# Shaping a minibinder for a bacterial glutamine amidotransferase type-2 domain-containing protein

Target sequence, possibly one domain of the protein: MSSLKDNLLKSGKVKSSEEWDGTYDELPVVIAEDTSSLTEALQRLDTVGGYGYLAIWKKNLFLFNTKLLSKRCGVIDENGNLLKAARVPKN

Starting binder, 68 residues: NNEEDFDLNIDYKSKASLRRAARRVEDIIEIPFDEKKVDSVVEEFYKSKIKSADSFVQALMKILIEQQ

This is the structural model for those sequences.
């Protein structure tokens, strides 16, 4: 059984990172493997102003609610497919 | 009006309000939904007793998963 991280790296859309779970479009990726890790993952993204991506399994779509919708971060699935665009400041 | 904080401000007795909320979700995520599937979600929530913005958002996001 491949991990979410393994799937993301295999997608060709997420690169490895020493500090984060990966990078997508040169922004941090933090994995939320399940419900128990969601709050911590969002807190990690908040350390960089909420810029970046939350990665979730498609099977965990129930995590996507109005609170997540209101966050600046984007969301990608295990294949690197976009579920929500990230809000980032323009240069 | 929902400008005080993030709120879809859905009137579940109005299909127009439900459609406006779906378009707002599209704008926020920047990914279009299949319009026939949006119509089905709007109809479901218009006729149901479920009045939950979280449930509405989740139903819309299922459209994206099913489009793959």
């Amino acid at each position: 059984m491949s991990s979410l991280k393994d799937n993301l790296l295999k997608s060709g859309k997420v690169k490895s990172s020493e500090e984060w779970d990966g990078t997508y479009d040169e922004l941090p990726v933090v994995i939320a493997e399940d419900t128990s890790s969601l709050t911590e993952a969002l807190q990690r993204l908040d350390t960089v102003g909420g810029y970046g991506y939350l990665a979730i399994w498609k099977k965990n779509l129930f995590l996507f609610n109005t609170k997540l919708l209101s966050k600046r971060c984007g969301v990608i699935d295990e294949n690197g497919n976009l579920l929500k665009a990230a809000r980032v400041p323009k240069n | 009006n929902n400008e005080e904080d993030f709120d879809l401000n859905i009137d579940y007795k109005s299909k127009a309000s439900l459609r406006r909320a779906a378009r707002r979700v599209e704008d926020i995520i920047e990914i279009p939904f299949d319009e026939k599937k949006v119509d089905s979600v709007v109809e479901e929530f218009y006729k149901s007793k479920i009045k939950s913005a979280d449930s509405f958002v989740q139903a819309l996001m299922k459209i994206l998963i099913e489009q793959q």

The site combines helical residues of the target, including L61, F62, T66 and L69, with loop residues such as F64, N65 and L82 to A85. Binder helix 1 rests V25 and I28 against target L69, while binder residues 29 to 31 follow the target's L82 to A85 stretch. Binder helix 3 runs from D54, beside target T66, through V57 and M61 to I65, beside target K58.

None of these binders has been made or assayed, so every structure and binding effect is a prediction. Each variant is built on and compared with the template, the best design so far.

## The patch around target L69

What happens to binding when E30D and V57E are introduced? Predicted binding falls sharply. In the template, binder E30 lies against target A85, and V57 against target N65 and L69. The variant cannot be placed reliably on the target. Pressing a charge against a leucine is a plausible cause, but the effects of the two edits cannot be separated.

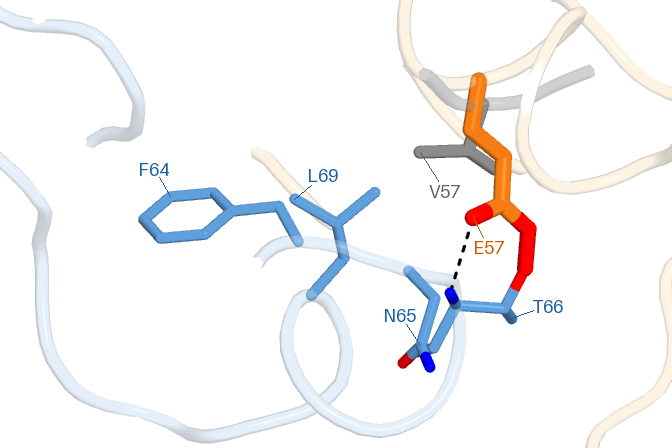
V57E beside target F64, N65, T66 and L69, with the old side chain gray, the new one orange and target residues blue. These views use one predicted model apiece and draw its polar contacts as dashes; the text follows the consensus of the predictions, so the two can differ.

Does the I29M variant bind more tightly or more loosely than the template? Far more loosely, by prediction. In helix 1, binder I29 touches target K84 and forms a backbone-to-backbone hydrogen bond with target A85. Methionine keeps these and also reaches target F64 and L69, but binder I28 loses target L69 and binder I31 loses target L82. The longer, more flexible side chain may fit less well despite reaching further.

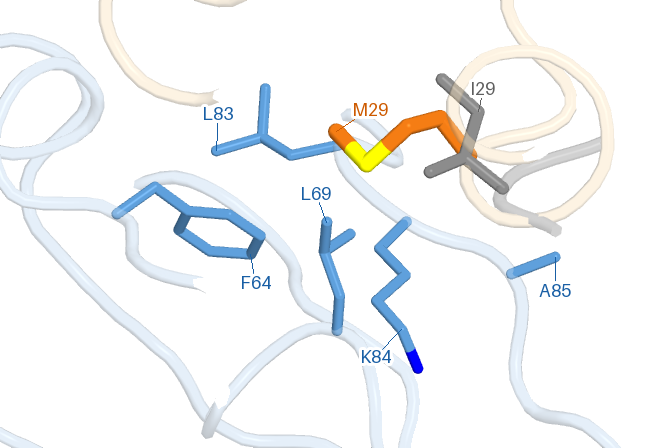
I29M with target F64, L69, L83, K84 and A85.

## Helix 3 and the loop after helix 1

Is the D54T variant predicted to be the better binder? No, it is predicted to be worse. Binder D54, in helix 3, sits against target N65 and hydrogen-bonds to the backbone and side chain of target T66. Threonine stays against N65 but gives up those bonds, and binder V57 loses contact with N65. A carboxylate probably accepts hydrogen bonds here in a way a short hydroxyl side chain cannot match.

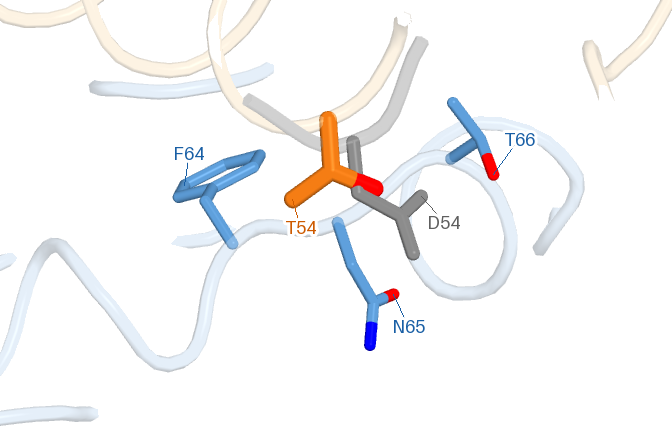
D54T with target F64, N65 and T66.

Should we expect I65W to improve the binder? No, expect a decline. Binder I65, late in helix 3, meets target K58 and L61. Tryptophan retains them and adds target K59, while the binder's N-terminus picks up contacts of its own. These gains do not explain the decline, though the ring may be too bulky for this spot.

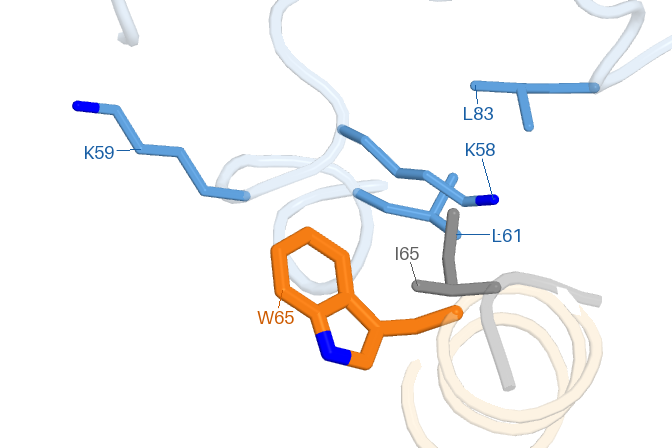
I65W with target K58, K59, L61 and L83.

After I31G and V57T, does the binder hold the target more or less avidly? Less avidly, the prediction suggests. Binder I31 covers target L82 and L83 from a loop, whereas glycine makes no lasting contact. Binder T57 still meets target N65 and L69, as valine does. Nearby packing rearranges: binder V25 and I28 leave target L69, and binder I29 loses its bond to target A85. A looser loop could be responsible, although the polar threonine may contribute.

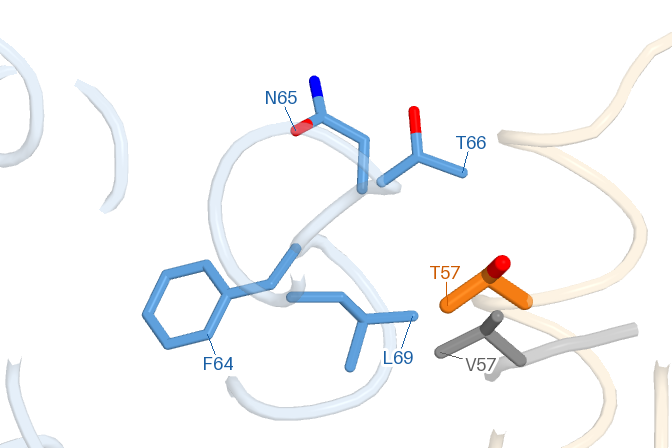
V57T with target F64, N65, T66 and L69.

## The N-terminal loop and the hydrophobic centre

What happens to binding with E4T and D7L? Predicted binding increases, and this variant becomes the template. Neither acidic residue in the binder's N-terminal loop has a steady partner on the target. Now T4 lies against target L69 and S70, taking over from binder F6, and L7 meets target T66. Binder E3 also gains a salt bridge to target R87, and binder L64 reaches target L83. Uncharged side chains may help the loop settle on this surface, but neither edit can be credited alone.

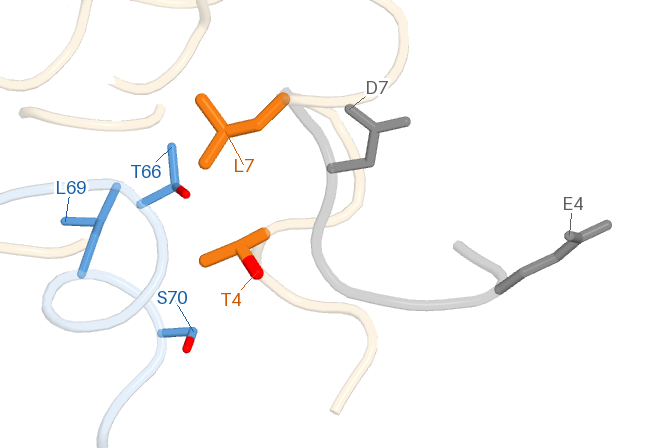
E4T and D7L with target T66, L69 and S70, the old binder laid onto the new pose.

On this template, does I29M make binding tighter or looser? Much looser again, as modelled. Methionine preserves isoleucine's contacts with target K84 and A85 and adds target F64 and L69, but this time binder M61 loses target L83. The same result in a different background points to the shape of residue 29 itself.

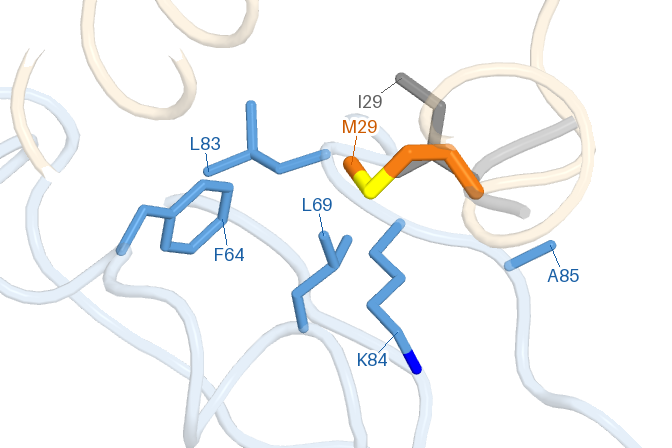
I29M among target F64, L69, L83, K84 and A85.

Is the L64V variant predicted to be the better binder? Yes, it is predicted to be better, and V64 joins the template. This helix 3 position touches target L83 with either side chain, so the contacts leave the gain unexplained. The shorter valine may simply fit more comfortably.

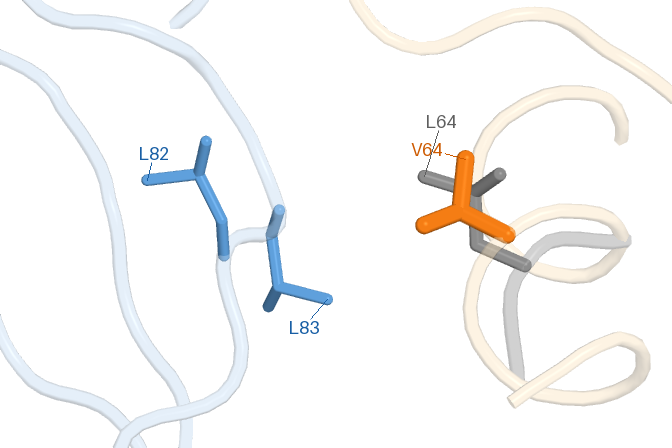
L64V with target L82 and L83.

If we introduce I28S, should the binder improve? No, expect a steep decline. In the template, binder I28 rests on target L69 and has a backbone hydrogen bond to target R87. With serine, no dependable bound arrangement emerges. A small polar group probably cannot replace the hydrophobic cover that helix 1 gives the leucine.

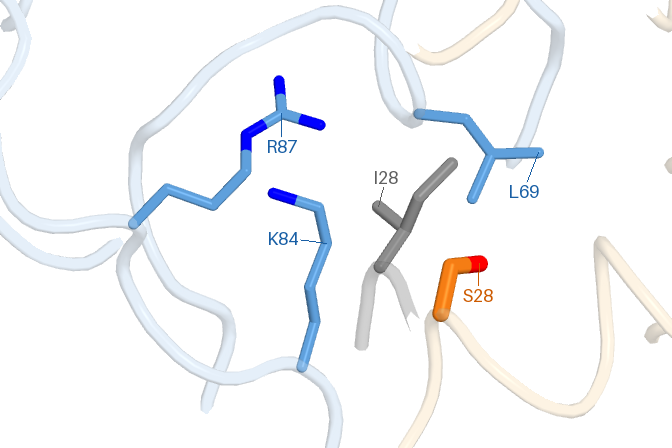
I28S with target L69, K84 and R87.

After D27N and M61H, is binding more or less avid? Far less avid, by prediction. Binder D27, in helix 1, has a backbone hydrogen bond to target R87 that N27 does not maintain. Binder M61 nestles among target L61, F64 and L83, while histidine only grazes target L61 and L69. A rigid polar ring seems ill suited to that greasy hollow, though this pair does not isolate its effect.

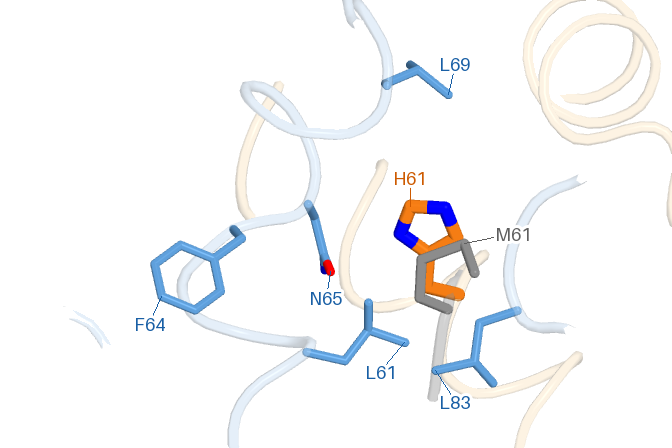
M61H with target L61, F64, N65, L69 and L83.

## Along the target loop from L82 to R87

What does E3M do to binding? Predicted binding stays about the same, and the template keeps E3. The binder's N-terminal loop trades its salt bridge with target R87 for packing against target S70 and R87, and binder I28 loses its backbone bond to R87. The new packing may roughly offset the lost polar contacts.

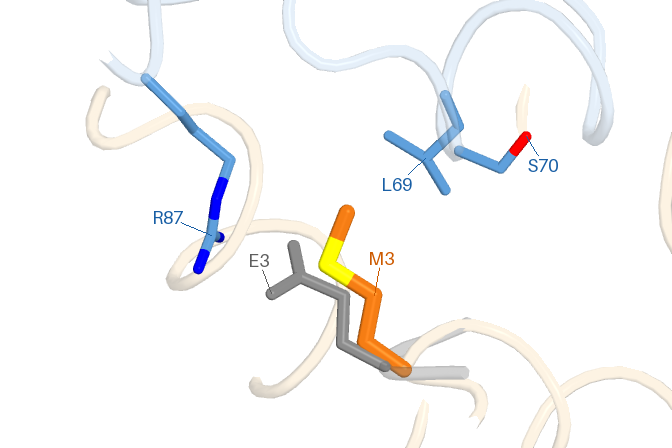
E3M with target L69, S70 and R87.

Does the variant with I29M and V57T bind more tightly or more loosely? Far more loosely, as computed. Binder M29 keeps target K84 and A85 and adds target L69. Binder V57 sits against target F64, N65 and L69, but threonine merely brushes target N65, T66 and L69. Further along helix 3, K62 and I65 lose target L61. Since I29M is very costly alone, the share due to V57T is unclear.

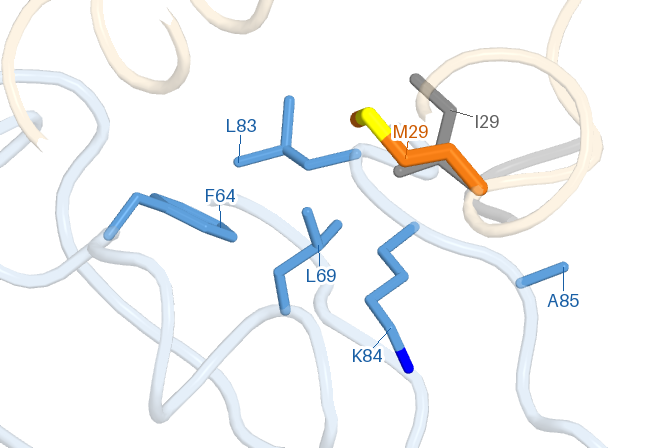
I29M beside target F64, L69, L83, K84 and A85.

Is the variant with I29V and I31V predicted to be better? No, it is predicted to be comparable, and the template stands. Binder V29 keeps the contact with target K84 and the backbone bond to target A85, while binder V31 holds target L82 but lets go of L83. Valine, like isoleucine, branches at its first side-chain carbon, which may be why position 29 tolerates it better than methionine.

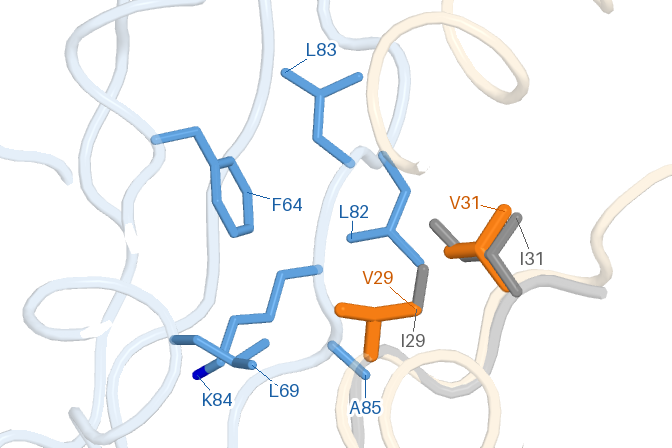
I29V and I31V with target F64, L69 and L82 to A85.

Should we expect an improvement from I29A and Q58M? No, expect a large decline. Binder A29 retains the contacts with target K84 and A85, but binder I31 loses target L83. In helix 3, Q58 touches target F62 and hydrogen-bonds to its backbone; methionine lies against target L61 and F62 without that bond. Too little bulk at 29, the missing polar group at 58, or both could account for the drop.

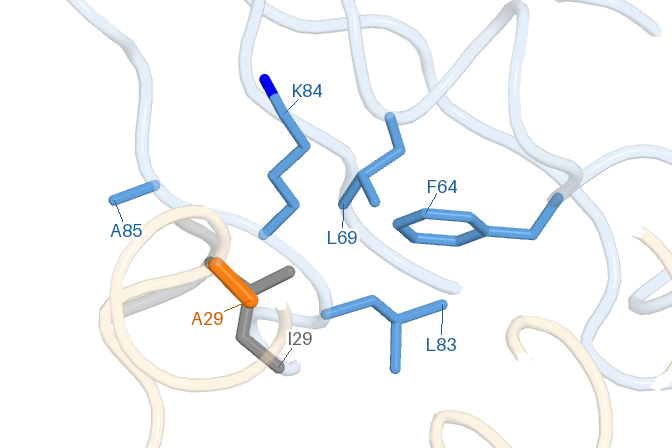
I29A with target F64, L69, L83, K84 and A85.

## Backbone contacts and the rim of the site

After Q58N and I65V, does the binder hold on more or less avidly? More avidly, the prediction indicates, and both edits enter the template. Binder N58 exchanges glutamine's contacts with target F62 for hydrogen bonds to the backbone of target L61 and F64. Binder V65 keeps target K58 and L61, and binder D54 and V57 gain packing against target T66. Shorter side chains may let helix 3 sit closer, though neither edit is tried alone.

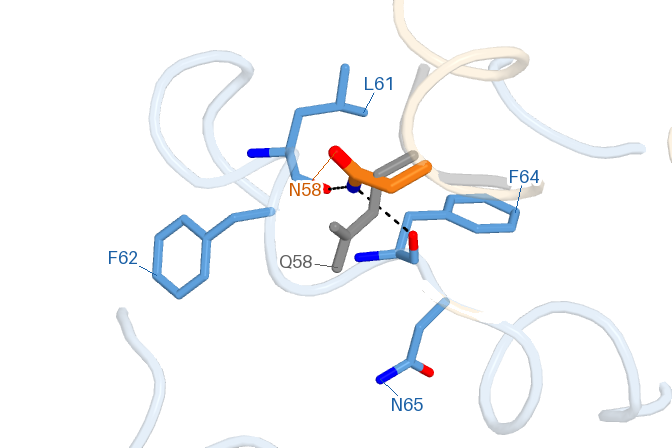
Q58N with target L61, F62, F64 and N65.

What happens to binding when I29E is introduced? Predicted binding drops steeply. Binder I29 lies against target K84 and pairs with the backbone of target A85, but the glutamate variant finds no convincing position on the target. Despite the nearby lysine, a charge is probably unwelcome so close to target F64 and L69.

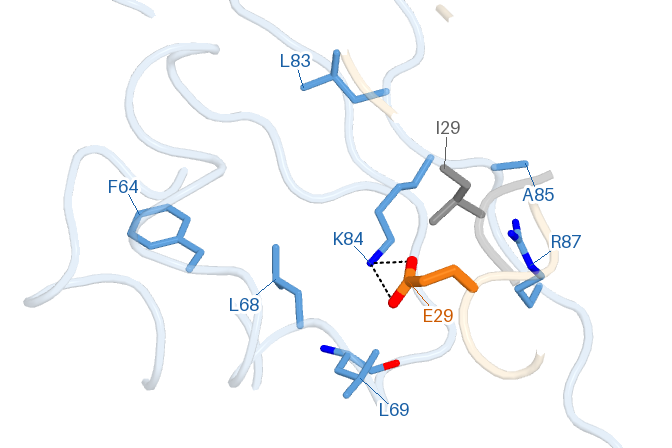
I29E with target F64, L68, L69, L83, K84, A85 and R87.

Do E3P and E30G together make binding tighter or looser? Looser, by prediction, so the template is unchanged. Binder E3 forms a salt bridge with target R87, which proline scarcely reaches. Binder E30 rests on target A85, which glycine only skims. Because E3M gives up the salt bridge at no clear cost, the likelier causes are lost packing or altered flexibility in these binder loops.

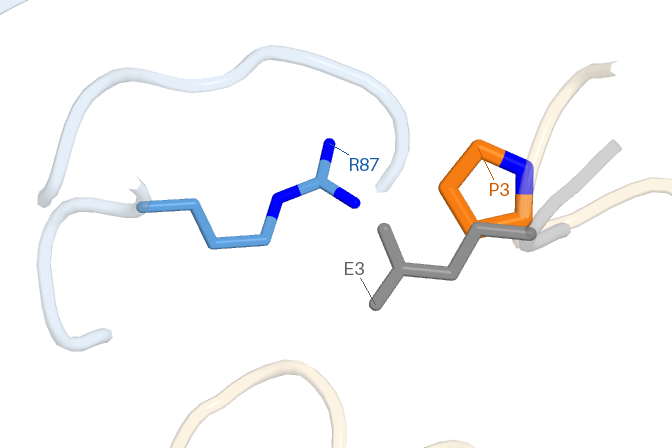
E3P with target R87.

## What this target wants

The best design carries E4T, D7L, Q58N, L64V and I65V. It is predicted to bind far better than the starting binder, and its interface is modelled with confidence.

Final sequence: NNETDFLLNIDYKSKASLRRAARRVEDIIEIPFDEKKVDSVVEEFYKSKIKSADSFVNALMKIVVEQQ

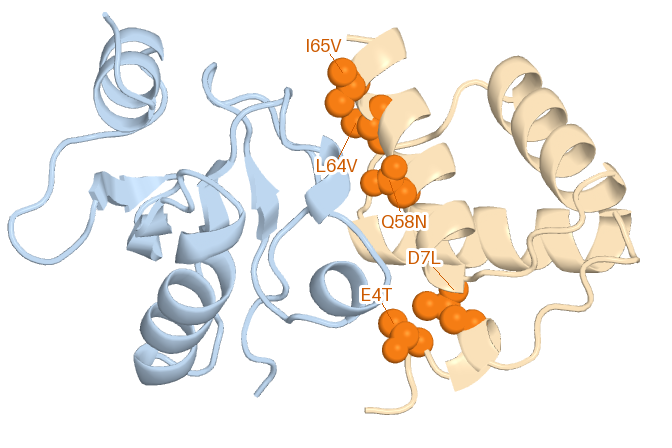
The final complex, with the target pale blue, the binder pale orange and side chains that differ from the start as orange spheres.

The predictions favor a hydrophobic centre, with binder V25, I28 and V57 on target L69, binder I31 on target L82 and L83, and binder M61 among target L61, F64 and L83. Binder position 29 is especially particular: it suits isoleucine, or valine as tried alongside I31V, with its backbone bonded to target A85.

Around that centre, they favor short polar side chains that reach the target's backbone, namely binder D54 and N58. Compact valines suit binder positions 64 and 65, and the uncharged pair T4 and L7 suits the surface at target T66, L69 and S70. Binder position 3 accepts either glutamate or methionine.

The predictions argue against methionine or glutamate at binder position 29, serine at 28, threonine at 54 and tryptophan at 65. Alanine at 29, polar residues at 57 or 61, and glycine or proline in the contacting loops also look risky, though they appear only in paired edits. On this target, a side chain's fit appears to matter more than how far it reaches.